# Designing a minibinder against pantothenate synthetase

The target is a bacterial protein annotated as pantothenate synthetase. Its site spans a beta-sheet face, an adjoining loop and a helical stretch, which an 87-residue minibinder meets with three strands and a helix.

Target sequence: MRFLLKVTIPTEAGNAGIKSGKLMKTIQSALEQLKPEAAYFTEVDGKRTGFIVTDLKNPSQIPAVAEPFFLGLDATVEFHPAMTPEDLMKAGPGIEQAVKTYGSM

Starting binder: SVQREGLRLFLRLLGVSDDDIRRVLDAFDRGASVSELHDLIHAGYARRIGSDDFTLTVLYDPEKEEMLIVVEDGRPVYAFLVKYKIS

In silico complex, binder last:
């Protein structure tokens, strides 16, 4: 199942990680292990944020995926389902039925 | 295309109006910049919920020609990954 990981790095941990040179090494190591479908690094609400799209087949994979960011970056890690156009096209009839049943038209 | 229809359905799922969906899709068809798509989606969703109290993140990988759209408003996070070529 495709998930979006939102990795939020606290300002102090991020600053320390840059000064020590460990921020990019930890991120690189985590990505080499995970081999995600996509990875983006940006800032959201003034905090260094990673958005990682990856396939997770079993909930048992969650600790091994999250711990590099917890332990390495003091980060929070949120797991959210992610959709593609194919997923949304398969969901199309269900969306239309929901709008018909619960829409206030 | 599959990518365009996926984007339409994603915006429909978010509850964006047909007029605002059309504006986003017209820009998408032109290969508009990430900034223009971001601003159009932001405006459409802000009108839908009647507020600017949300975070829209639009990220683009030019090598993969792939765009990630993430909407966060204190409810379910909606994330959408789509192929996209900037003109």
């Amino acid at each position: 199942m495709r998930f979006l990981l939102k990795v939020t790095i606290p300002t102090e941990a991020g600053n320390a990680g840059i000064k020590s040179g460990k921020l990019m090494k930890t991120i690189q190591s985590a990505l080499e292990q995970l081999k995600p479908e996509a990875a983006y690094f940006t800032e959201v609400d003034g905090k260094r944020t990673g958005f990682i799209v990856t396939d997770l087949k079993n909930p048992s994979q969650i600790p091994a995926v999250a711990e590099p960011f917890f332990l390495g970056l003091d980060a929070t890690v949120e797991f959210h389902p992610a959709m593609t156009p194919e997923d949304l096209m398969k969901a199309g009839p269900g969306i239309e039925q929901a709008v018909k049943t619960y829409g206030s038209m | 295309s599959v990518q365009r229809e996926g984007l339409r359905l994603f915006l429909r799922l978010l509850g964006v109006s047909d007029d605002d969906i059309r504006r986003v899709l017209d820009a998408f068809d032109r290969g508009a910049s990430v900034s223009e798509l971001h601003d159009l989606i932001h405006a459409g969703y802000a009108r839908r919920i009647g507020s600017d109290d949300f975070t829209l993140t639009v990220l683009y990988d030019p090598e993969k020609e792939e765009m990630l759209i993430v909407v966060e408003d204190g409810r379910p996070v909606y994330a959408f990954l789509v192929k996209y070529k900037i003109s």

Every structure here, and every gain, loss or tie, is computed rather than measured. Each round mutates the current lead, the best binder so far, and mutations carry forward only when they improve on it. Mutated positions belong to the binder, and the residues they touch belong to the target.

Round 1. Val2Glu, Gln3Glu, Glu66Asp and Leu81Phe come together. Val2 rests on target Pro85, which Gln3 grazes; Glu66 lies near the like-charged Glu37, while Leu81 contacts Glu37 and hydrogen-bonds backbone to backbone with Met83. The set is predicted to strengthen binding and becomes the current lead. Glu2 adds Met89, Phe81 adds Ala38 and Val53, and the shorter Asp66 may ease repulsion, though no single mutation can be credited.

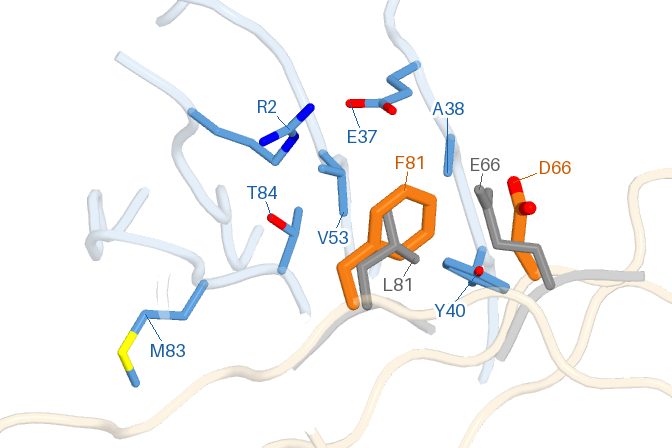
Leu81Phe and Glu66Asp near target Glu37, Ala38, Tyr40 and Val53, with old side chains gray, new ones orange and target residues blue. These views use one predicted model apiece and draw its polar contacts as dashes; some don't hold up in repeat predictions, and the text doesn't count them.

Round 2. Met67Leu changes a second-strand residue that only brushes target Tyr40. The target is expected to be bound far worse than by the current lead. Leu67 brushes Tyr40 too, so the contacts do not explain the drop.

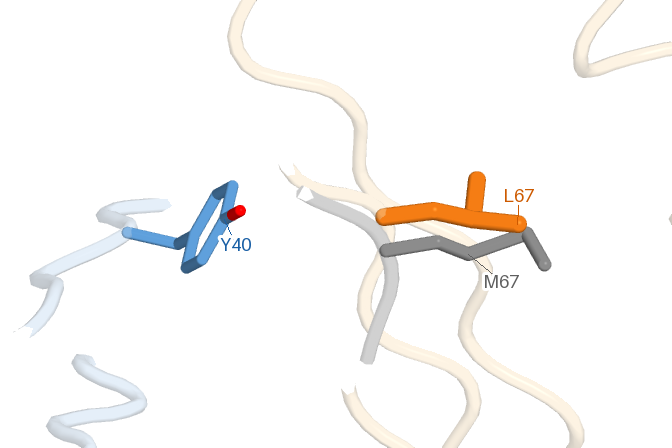
Met67Leu beside target Tyr40.

Round 3. Asp61Tyr replaces a first-strand residue in marginal contact with target Tyr40. The computed consequence for binding is a large loss. The binder can no longer be placed reliably; perhaps an aromatic ring is too bulky for this spot.

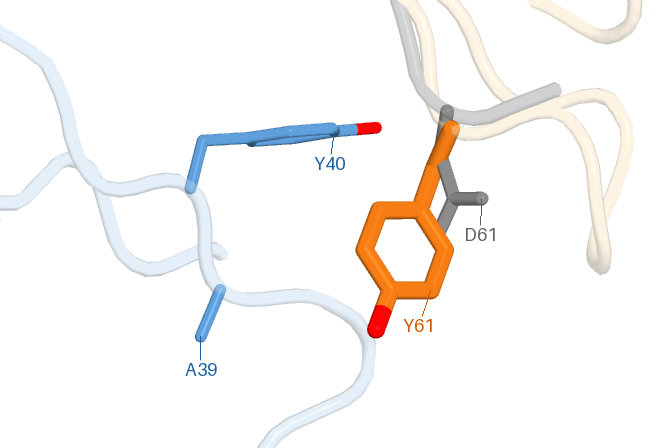
Asp61Tyr with target Ala39 and Tyr40.

Round 4. Phe81His alters the third-strand ring lying against target Glu37, Ala38 and Val53. It is predicted to weaken binding greatly. His81 keeps the backbone bond to Met83 and gains hydrogen bonds to Glu37 and Tyr40, but loses Ala38 and Val53. The polar bonds apparently cannot repay the lost hydrophobic packing.

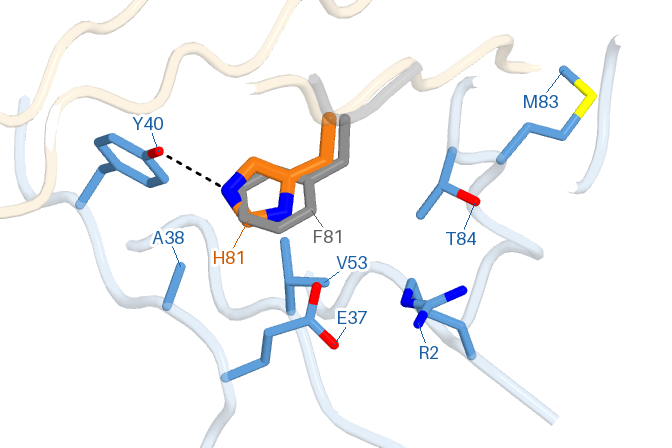
Phe81His among target Glu37, Ala38, Tyr40 and Val53.

Round 5. Arg8Asn, Arg12Ile, Met67Gln and Phe81Trp are combined. Both first-helix arginines form salt bridges with target Glu96, Met67 skims Tyr40, and Phe81 reaches Val53. Binding is expected to be far worse than the current lead's. No dependable complex emerges; removing both positive charges or enlarging the ring could be responsible.

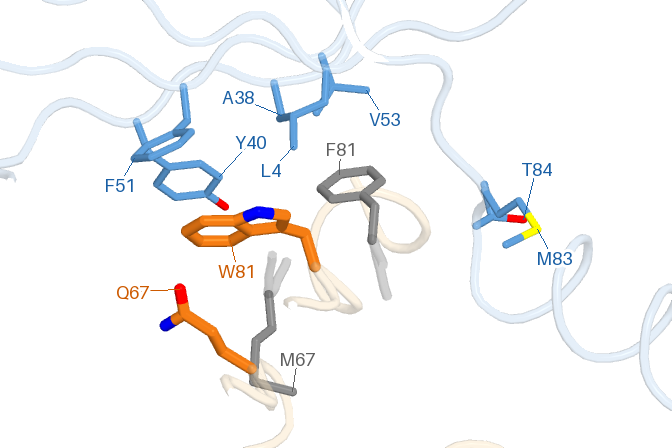
Phe81Trp and Met67Gln near target Tyr40, Phe51 and Val53.

Round 6. Asp66Lys reverses a second-strand charge at the fringe of target Glu37, Ala38 and Tyr40. The modelled effect on binding is a large loss. Yet Lys66 makes a salt bridge with Glu37 and a backbone hydrogen bond to Tyr40. Binder Arg12 slips off target Ile95, but the contacts offer no clear cause: an attractive charge pair need not improve the whole design.

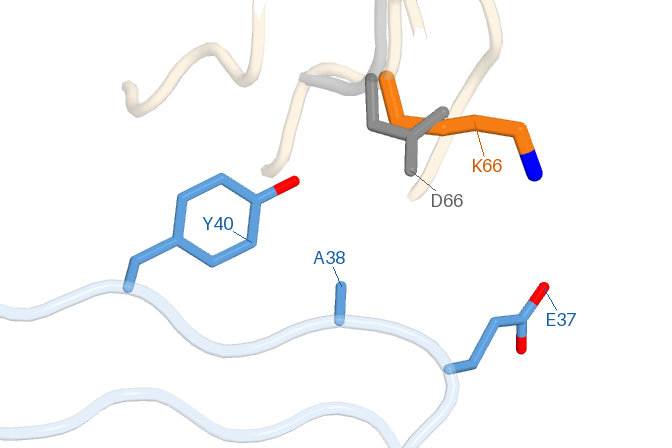
Asp66Lys beside target Glu37, Ala38 and Tyr40.

Round 7. Glu3Tyr changes a residue at the start of the first helix that grazes target Pro85. It is predicted to weaken binding sharply. The complex becomes uncertain, and the old, faint contact does little to explain why.

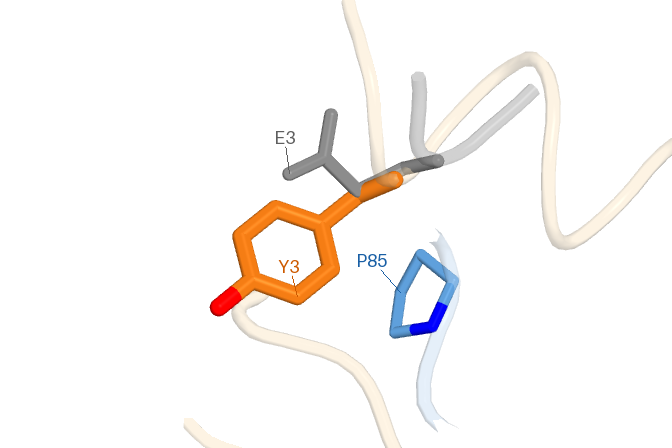
Glu3Tyr near target Pro85.

Round 8. Thr55Ile, Leu59Ile, Val77Tyr and Phe80Leu alter the binder's sheet and a loop. Thr55 skims target Val44 and Asp45; Leu59 covers Tyr40, Thr42 and Phe51; Val77 meets His80; and Phe80 lies against Thr84, Pro85 and Leu88. The target is expected to be held far less well. No reliable arrangement is found, possibly because several fitted hydrophobic side chains change shape at once.

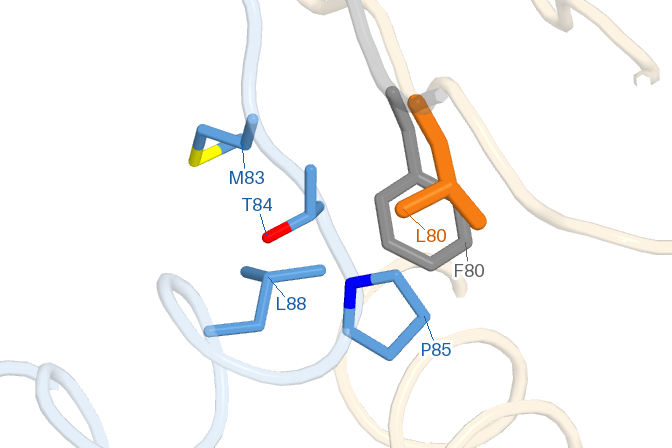
Phe80Leu with target Met83, Thr84, Pro85 and Leu88.

Round 9. Glu5Leu replaces a first-helix residue lightly touching target Met89. The computed result is a loss in binding. Leu5 settles against Met89, but binder Arg12 loses its packing against target Ile95 and Glu96, suggesting that a local gain costs contact farther along the helix.

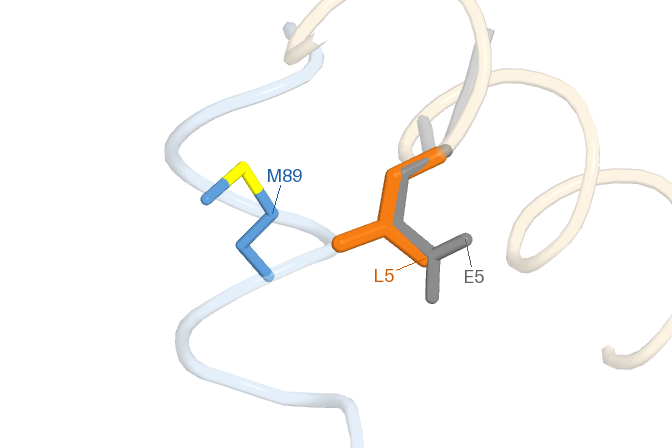
Glu5Leu beside target Met89.

Round 10. Asp52Arg reverses the charge of a loop residue with no lasting target contact. It is predicted to strengthen binding and is carried into the current lead. Arg52 makes no lasting contact either, so any explanation, such as a more favorable overall charge, is speculative.

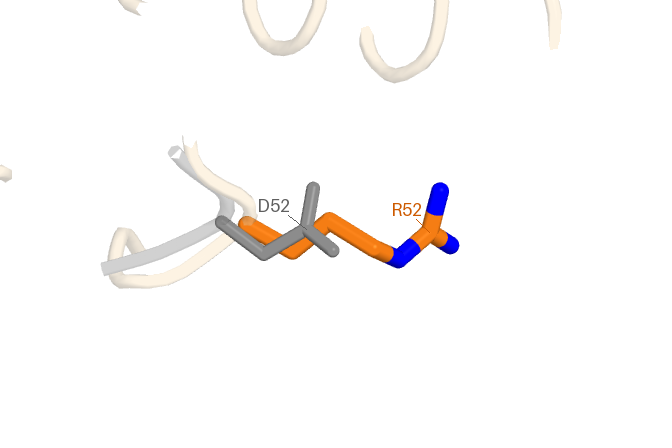
Asp52Arg, with no target residue close enough to draw.

Round 11. Met67Leu is tried on the updated lead, where Met67 still brushes target Tyr40. The target is expected to be bound less well. The contact is again unchanged, so methionine may matter to the binder's own structure.

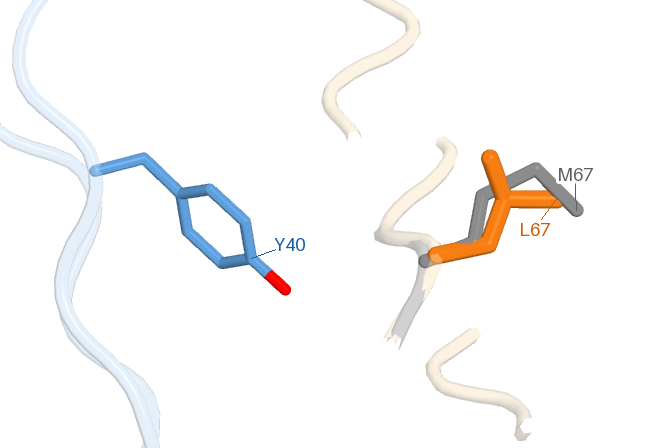
Met67Leu next to target Tyr40.

Round 12. Leu9Ile, Leu59Ala, Lys64Val and Ala79Met arrive together. Leu9 contacts target Leu88, Met89 and Gly92; Leu59 covers Tyr40, Thr42 and Phe51; Lys64 hydrogen-bonds to Glu37's backbone; and Ala79 tucks against Leu4 and Ala82 while pairing with Met83's backbone. The modelled consequence is a large loss in binding. With no trustworthy complex, a cavity at 59, a missing bond at 64 and crowding at 79 are only possibilities.

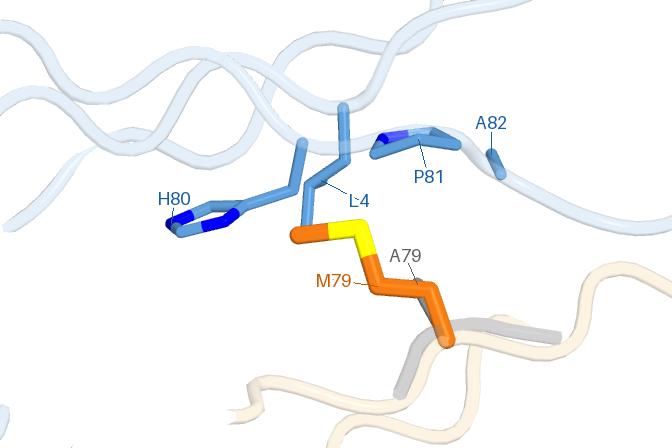
Ala79Met, laid onto the earlier design's pose, near target Leu4, His80, Pro81 and Ala82.

Round 13. His42Arg, Arg75Asp, Phe81Leu and Val82Phe are combined. His42 and Arg75 lack stable target contacts, Phe81 meets Glu37, Ala38 and Val53, and Val82 touches Pro85. Binding is predicted to be about unchanged, so the current lead stays. Leu81 and Phe82 keep the same partners, suggesting some latitude in hydrophobic size.

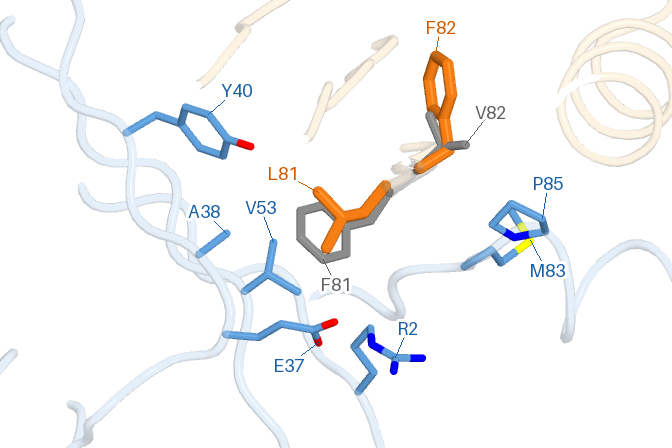
Phe81Leu and Val82Phe near target Glu37, Val53 and Pro85.

Round 14. Arg12Ile, Val70Asn, Phe81Tyr and Val82Leu span helix and sheet. Arg12 touches target Ile95, Glu96 and Val99, Val70 covers Leu4 and Phe51, Phe81 reaches Val53, and Val82 meets Pro85. The target is expected to be bound far worse. Tyr81 and Leu82 keep their partners, but Ile12 loses the Glu96 salt bridge, Asn70 loses Phe51, and binder Leu68 leaves target Val53. Lost charge pairing and a polar amide on a hydrophobic patch are plausible causes, though neither is isolated.

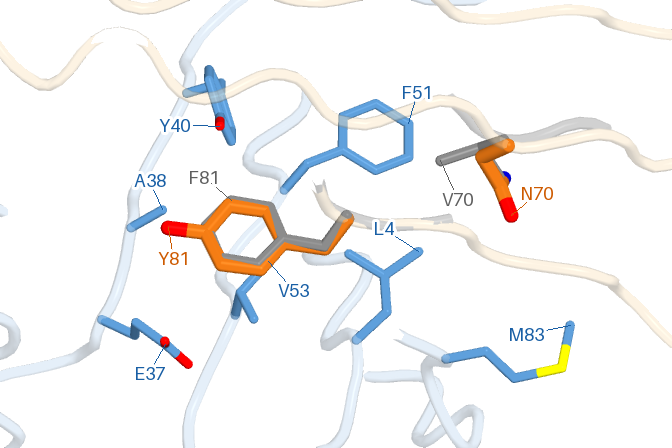
Phe81Tyr and Val70Asn with target Leu4, Glu37, Phe51 and Val53.

Round 15. Leu9Phe, Glu72Asp, Val77Ser and Phe80Met are made together. Leu9 and Phe80 both contact target Leu88, Glu72 forms a salt bridge with Lys6, and Val77 rests on His80. The computed effect on binding is a large loss. The binder's placement is unresolved; crowding at 9 or a shorter reach at 72 might contribute.

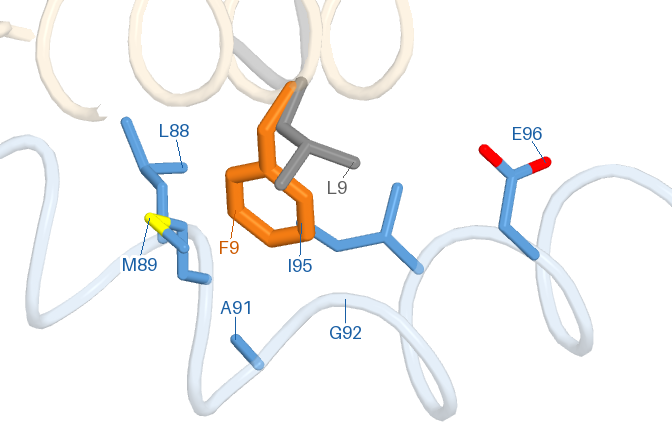
Leu9Phe, laid onto the earlier design's pose, near target Leu88, Met89, Gly92 and Ile95.

Round 16. Asp39Ser, Pro76Glu, Phe81Leu and Ile86Arg are combined. Of the old residues, only Phe81 steadily touches the target, including Glu37, Ala38 and Val53. Binding is predicted to stay about the same, and the current lead is kept. Leu81 loses Ala38, and the first helix loses target Pro85 and Ile95, but the retained Val53 contact and Met83 backbone bond may help explain the tolerance.

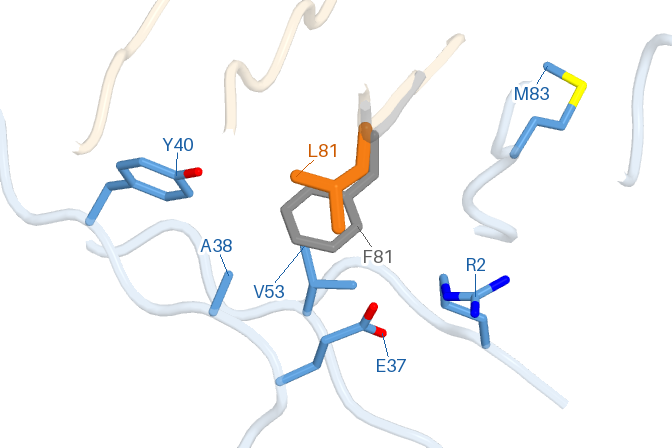
Phe81Leu among target Glu37, Ala38, Val53 and Met83.

The best design comes from round 10 and carries Val2Glu, Gln3Glu, Asp52Arg, Glu66Asp and Leu81Phe. It is predicted to bind far better than the starting binder, with a confidently modelled interface.

Final binder: SEEREGLRLFLRLLGVSDDDIRRVLDAFDRGASVSELHDLIHAGYARRIGSRDFTLTVLYDPEKEDMLIVVEDGRPVYAFFVKYKIS

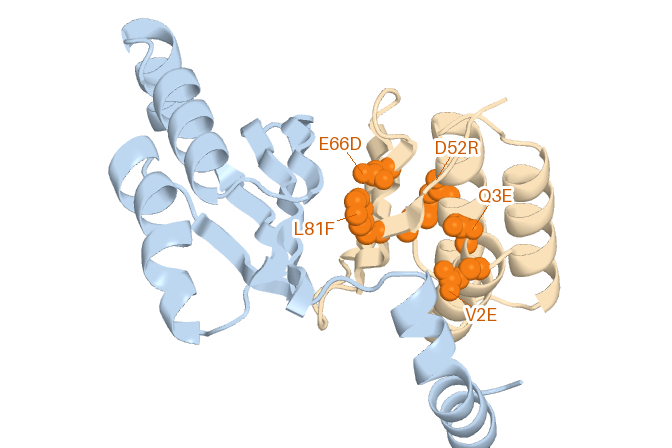
The final complex, with the target pale blue, the binder pale orange and side chains that differ from the start as orange spheres.

The predictions favor a binder that covers two hydrophobic surfaces. Binder Leu59, Leu68 and Val70 cover the target's sheet around Leu4, Tyr40 and Phe51, while binder Leu9, Phe10, Leu13 and Phe80 cover its stretch from Met83 to Ile95. Between them, binder positions 79 and 81 hydrogen-bond to the backbone of target Met83. The favored design has a small alanine at 79 and phenylalanine at 81, where leucine also appears acceptable.

Around this core, binder Arg8 and Arg12 pair with target Glu96, binder Glu72 with target Lys6, and binder Lys64 with the backbone of target Glu37. These look worth keeping, though they are mutated only in groups. The predictions also favor arginine at 52 and methionine at 67, despite little or no direct contact. They argue against tyrosine at 3 or 61, leucine at 5 or 67, lysine at 66 and histidine at 81, even where the new side chain gains an appealing contact.